Designing a nanobody against a bacterial DUF47 domain-containing protein

The target, a bacterial DUF47 domain-containing protein: MADKNPGWFSKVFEPQTDFYKILIDQATMTLHGLEALECWINDGADERCQTVRDFESKADEIKLDLQKRLVDSFVTPFDREDIYDLSTRLDEIINSAKGTAREIEAFTMNPEDAYMTEMARTLVEGARCLVNSFTTLREKNFSEAEVQASLARKSENRLSKVYRQAMRELFSINDLKKIMRTVEVYRSFVVAAEHIDRVGAKLQHVIVKIS

The starting nanobody, numbered sequentially along its chain: QVQLVESGGALVQPGGSLRLSCAASGFTFSSYSMRWYRQAPGKEREWVAAIYSLGHIPTYEDSVKGRFTISRDDARNTVYLQMNSLKPEDTAVYYCAARSLPPGRSRLQNVRTEHWGQGTQVTVSS

This is the structural model for those sequences.
């Protein structure tokens, strides 16, 4: 409990930006964007996916607020460059999700493709691990934060395996236009997974530096 | 047996409000995306709004965004459509639909199951 002396609070304690909370909030909006993408794909992607765009906008606002606070803050919980890099790489994940939705819309696809469903779910699982890693990092549970970062990175490996299997089966189709469109969408999932992997790797690096 | 029963359709004046309800039974409600469609006389059925099972994420057709709000109560197995600032163009039979993926494991095809209600009439006129 803090002392009851008001003068003590005035002299010792100053409000500080909680960069962990901001990163958790950004990662959470990123997770929600991927959840929206998964739900939309599972529901048939019949209509424009405005919900992914809405979460991308919210995540972008958080990123911009974080950048302003980095400039304005004298004290940060770890290296400013690492905070900036984590935020930037999180932004790449949600931008990729928006890109995936745009590709599906542009090609007028109905995702009747279990591989797209499985890849979308895998992205959500990876992003959830990222949120958990940031959350436990804020709690100074470095062991659990590292476990969650590692799980996020493993989700990229799982998605890559699904992608390779999907590509093998795709070659059995005699419709070249469908093959070309489907390849573009499959590759957009791979790109998003690579961004998740990069955030996980940066988290592992940060954990080593500060534990 | 799967049932979707819409209610709340009425005659209202332009600018008025109305809340539609759709009571569901015969399936695990929390596992389904719930959707509203409408069909005006002589026109094709059109999508209005959806609320996904995961995260209760709502989405809307552009012409109703900001005026209509979709919501769900998983404890009551009910989906709602709150319609505000109603226009004559909103006159239609409104249908509730439930959509999920089948349990099948097709590698390149994933057939979705849809269930439909009987519809409820909404009329917006002076």

All structures and changes in binding here come from computation, not measurement.

R99→G/R107→S — predicted call: far worse. In the starting nanobody's CDR3, R99 hydrogen-bonds to the backbone of target D43 and pairs with target D46, while R107 pairs with target E169. The variant cannot be placed reliably. Lost charge complementarity is a likely cause, though either replacement could be responsible.

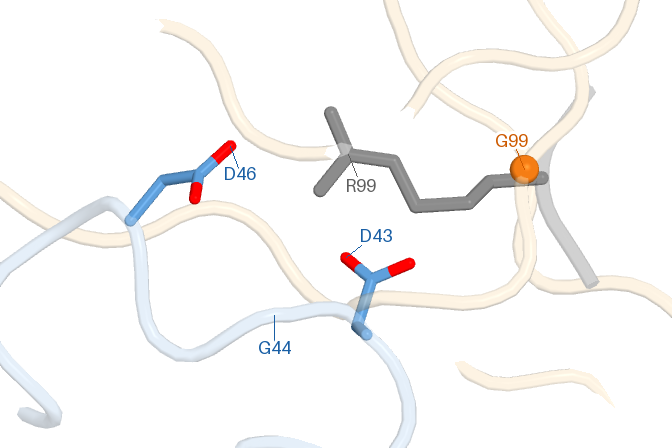
R99→G overlaid on the starting pose near target D43, G44 and D46, with the old side chain gray, the new one orange and target residues blue. Each close-up shows one of several predicted models, with close polar atoms joined by dashes; a bond that most other predictions lack is treated as absent in the text.

The R35→Y design is set against the incumbent, still the starting sequence, and its computed binding is far inferior. R35, in CDR1, forms salt bridges with target D43 and E47. With tyrosine there, no dependable complex emerges, suggesting that a neutral ring cannot stand in for a positive charge between these carboxylates.

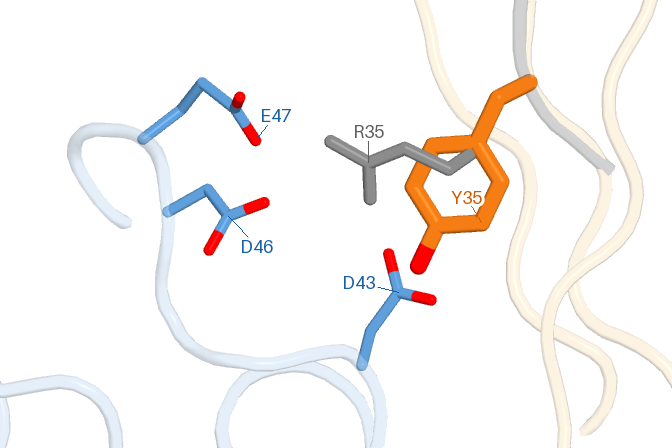
R35→Y overlaid on the starting pose, with target D43, D46 and E47.

According to the prediction, R35→Y/R112→Y makes the binder much worse at holding the target. R112, in CDR3, hydrogen-bonds to the backbone of target I41, N42 and P111, a job suited to arginine's spread of donors. The docking is again uncertain, but R35→Y does that alone, so the cost at 112 is unknown.

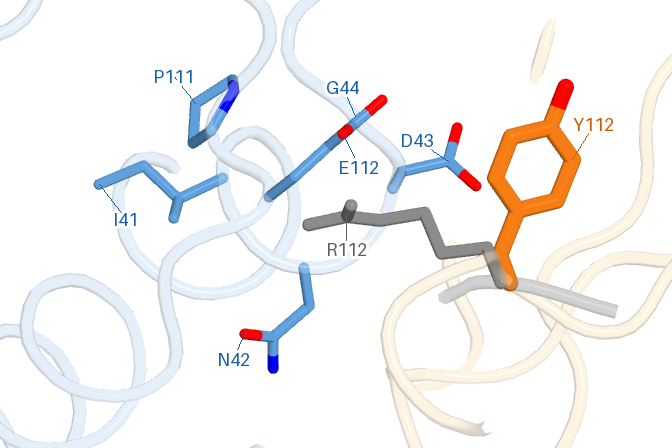
R112→Y overlaid on the starting pose, with target I41 through G44, P111 and E112.

N110→V — predicted call: better. This CDR3 position keeps its main-chain hydrogen bond to target E112, and valine adds packing against target E112 and A114. Nearby, binder S106 gains a hydrogen bond to target E118. A compact, branched side chain probably fits this target loop while supporting the backbone pairing. This design becomes the incumbent.

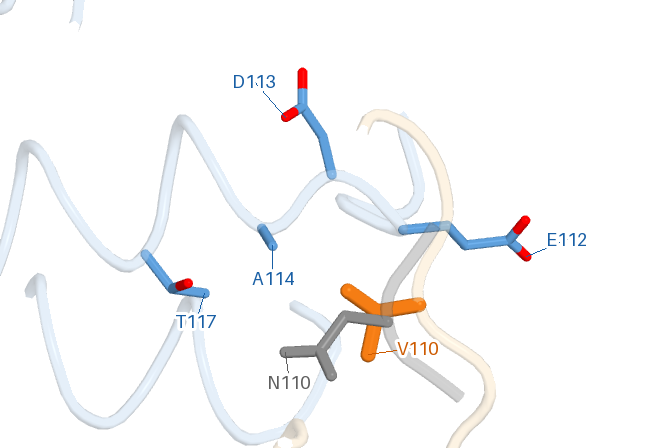
N110→V beside target E112, D113, A114 and T117.

Set against the incumbent, S100→T/V110→L shows far inferior modelled binding. In CDR3, S100 only grazes target N42, while V110 sits against target E112 and A114. Both replacements add bulk, so crowding is possible, but there is no trustworthy complex in which to check.

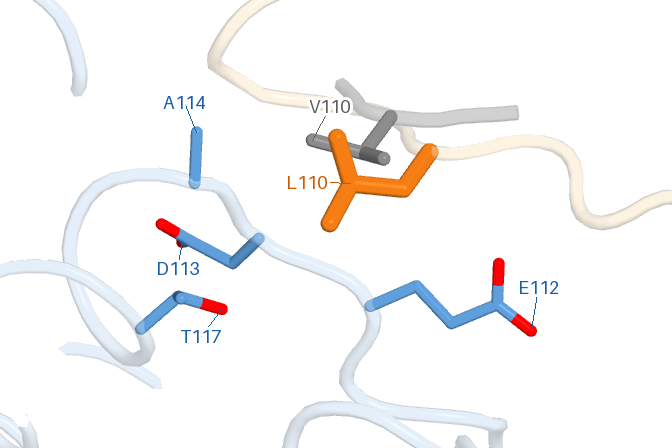
V110→L with target E112, D113, A114 and T117.

The prediction is that L108→F/R112→A greatly weakens the binder's hold. L108, in CDR3, rests against target Y115, E169 and L170, where a rigid ring may fit poorly. Alanine at 112 cannot make arginine's side-chain hydrogen bonds to the target backbone. The design finds no convincing orientation, and the two effects cannot be separated.

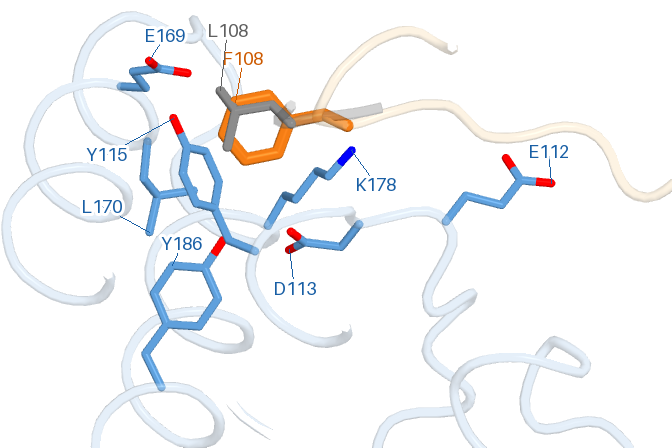
L108→F among target residues including Y115, E169 and L170.

L101→T/L108→M — predicted call: better. Both CDR3 positions keep their partners: T101 lies against target N42, and M108 against target Y115, E169 and L170. In CDR2, I57 gains contact with target A36, and the P58 backbone a hydrogen bond to target T51. Threonine may suit its polar neighbour, or flexible methionine may settle more comfortably, but neither earns the credit alone. Both are carried forward.

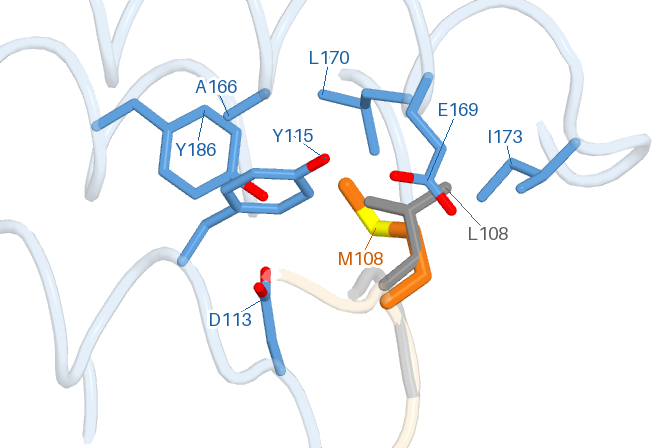
L108→M among target residues including D113, Y115, E169 and L170.

The single replacement V110→L is set against this new incumbent, and its predicted binding is inferior. Leucine keeps the backbone bond to target E112 and touches target D113 as well as E112 and A114. The contacts show no loss to explain this; valine's shorter, beta-branched shape may simply suit the site better.

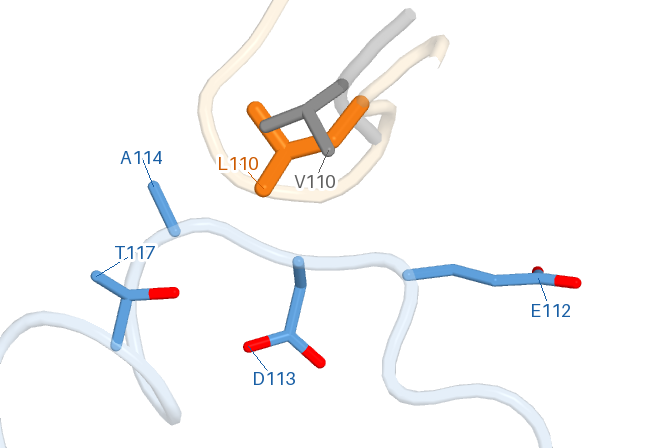
V110→L alongside target E112, D113, A114 and T117.

According to the prediction, T59→I/Q109→K leaves the binder far worse at holding the target. In CDR2, isoleucine still touches target T51 but lacks threonine's hydrogen bond to it, and the bond from the binder's P58 backbone goes too. In CDR3, Q109 only brushes target E112, whereas lysine forms a salt bridge with it. That bridge may be too little to offset the lost hydrogen bonding.

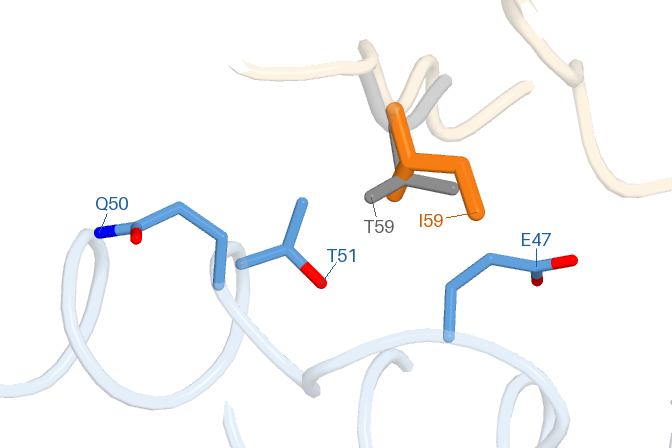
T59→I near target E47, Q50 and T51.

R99→H — predicted call: far worse. Histidine is shorter than arginine and mostly neutral, so it probably cannot both reach the backbone of target D43 and pair with target D46. No reliable binding mode remains, and this time the loss traces to binder position 99 alone.

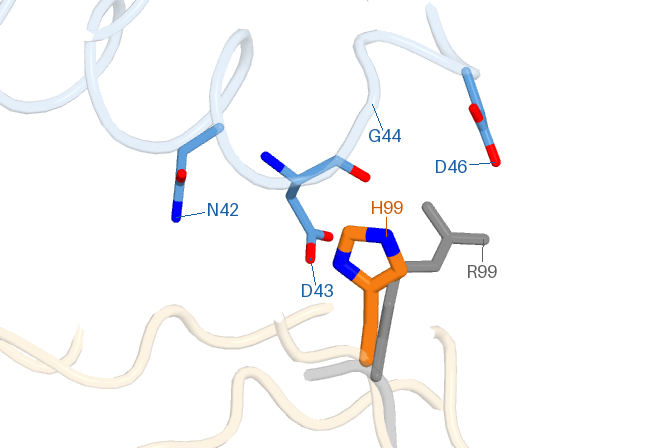
R99→H overlaid on the incumbent's pose, with target N42, D43, G44 and D46.

Compared with the incumbent, the T101→Q/R107→P design has inferior computed binding. Q101 stays against target N42 and adds a hydrogen bond to it. P107 leans on target Y115 but loses the main-chain hydrogen bond that R107 makes to target A114 in the incumbent. Proline, with its constrained backbone and missing amide hydrogen, is the likelier culprit, though it is not tested alone.

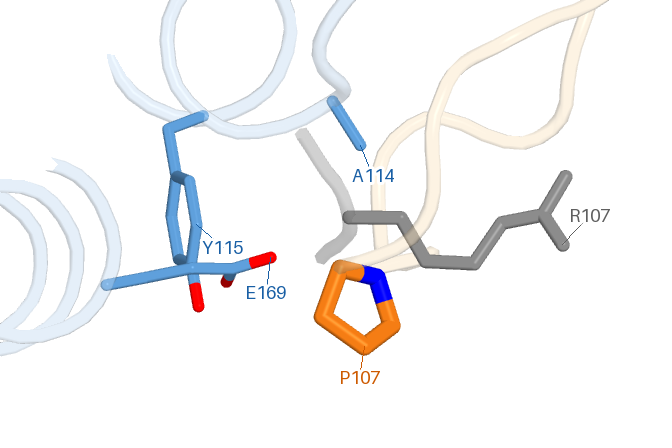
R107→P beside target A114, Y115 and E169.

By the prediction, S53→R/P102→E makes the binder better at holding the target. S53, in CDR2, has no lasting target contact, and arginine there comes near the like charge of target R121. In CDR3, P102 touches target N42, whereas glutamate finds no consistent partner. These contacts do not explain the gain. Both replacements pass into the incumbent.

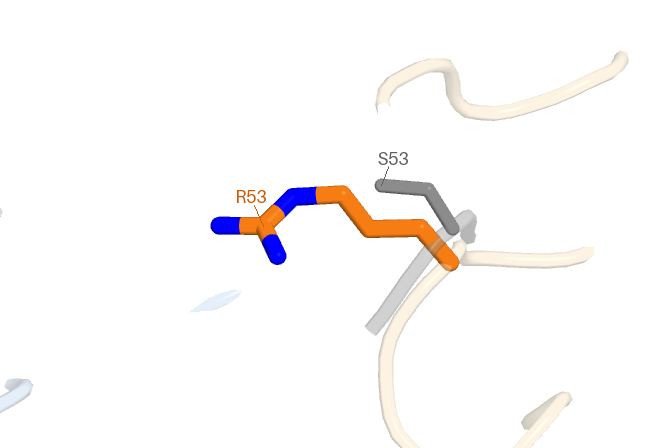
S53→R, with no target residue near enough to be drawn.

M108→L/V110→G — predicted call: worse. Leucine lacks the contact that methionine now makes with target D113. Glycine keeps the backbone bond to target E112 but gives up valine's packing along target E112 to A114. Binder T101 also shifts from target N42 to E112, and binder R112 loses contacts with target N42 and D43, although binder S106 gains a hydrogen bond to target E169. A looser, less well packed CDR3 is a plausible reading.

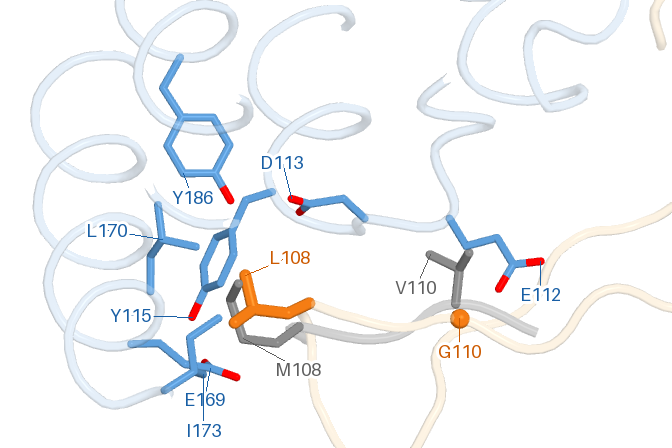
M108→L/V110→G with target residues including E112, D113, Y115, E169 and L170.

The Y52→A/R107→N design is set against the incumbent, and its modelled binding is far inferior. Y52, in CDR2, lies across target C39, W40 and D43, a surface alanine is too small to cover. Binder R107 now bonds to the backbone of target A114, touches target Y115 and pairs with target E118, and asparagine removes its charge. Either loss could explain why the design has no well-defined placement.

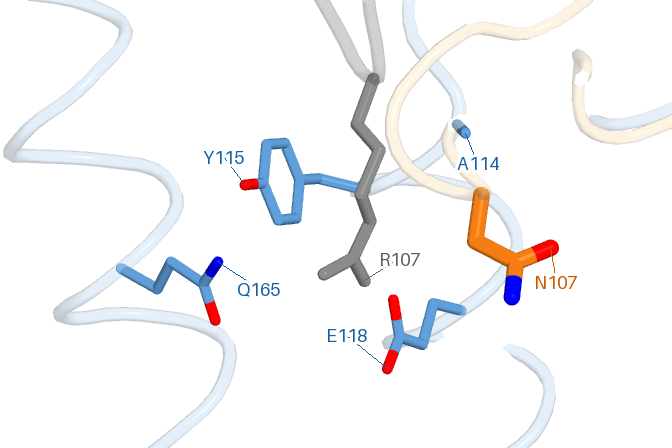
R107→N overlaid on the incumbent's pose, with target A114, Y115, E118 and Q165.

According to the prediction, Y52→L/R107→Y makes the binder much worse at holding the target. These larger substitutes also leave the complex uncertain. Leucine lacks a flat aromatic face for target C39 and W40, and tyrosine offers no charge to target E118, so bulk alone seems insufficient at one or both positions.

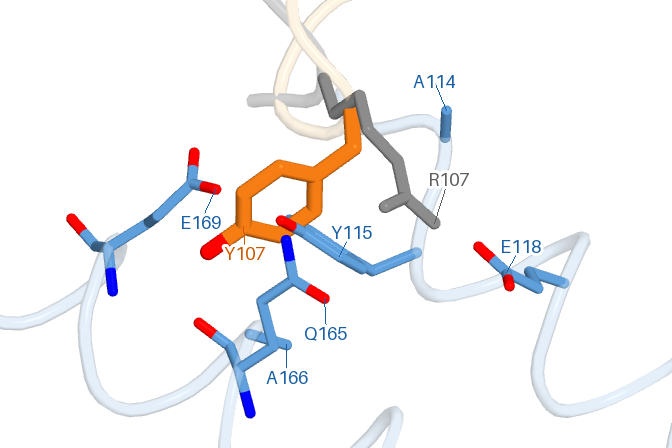
R107→Y overlaid on the incumbent's pose, with target residues including A114, Y115, E118 and E169.

The best design overall carries S53→R/L101→T/P102→E/L108→M/N110→V. Its interface is modelled with confidence, and it is predicted to bind far better than the start.

Its sequence: QVQLVESGGALVQPGGSLRLSCAASGFTFSSYSMRWYRQAPGKEREWVAAIYRLGHIPTYEDSVKGRFTISRDDARNTVYLQMNSLKPEDTAVYYCAARSTEPGRSRMQVVRTEHWGQGTQVTVSS

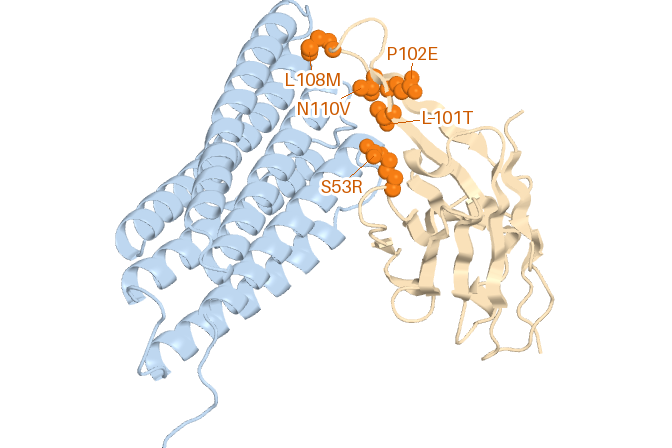
The whole final complex, with the target pale blue, the binder pale orange and the side chains that differ from the start as orange spheres.

The predictions favor a binder that meets the target's acidic D43, D46 and E47 with arginines at 35 and 99, the clearest requirements from single replacements. They also favor keeping binder R112 against the target backbone, aromatic Y52 over target C39 and W40, R107 near target E118, and the T59 hydroxyl by target T51, although these positions change only in paired replacements. Binder W47, L54, I57 and K65 make contacts too, but are untested.

Along the target's E112 to Y115 stretch, the predictions favor backbone pairing with closely fitted hydrophobic side chains: valine at binder 110 and, less certainly, methionine at 108, which arrives together with T101. The binder's R53/E102 pair is favored for no evident structural reason. They argue against neutralizing the arginines that face the acidic patch, enlarging 110 to leucine and, on paired evidence, putting proline at 107 or glycine at 110.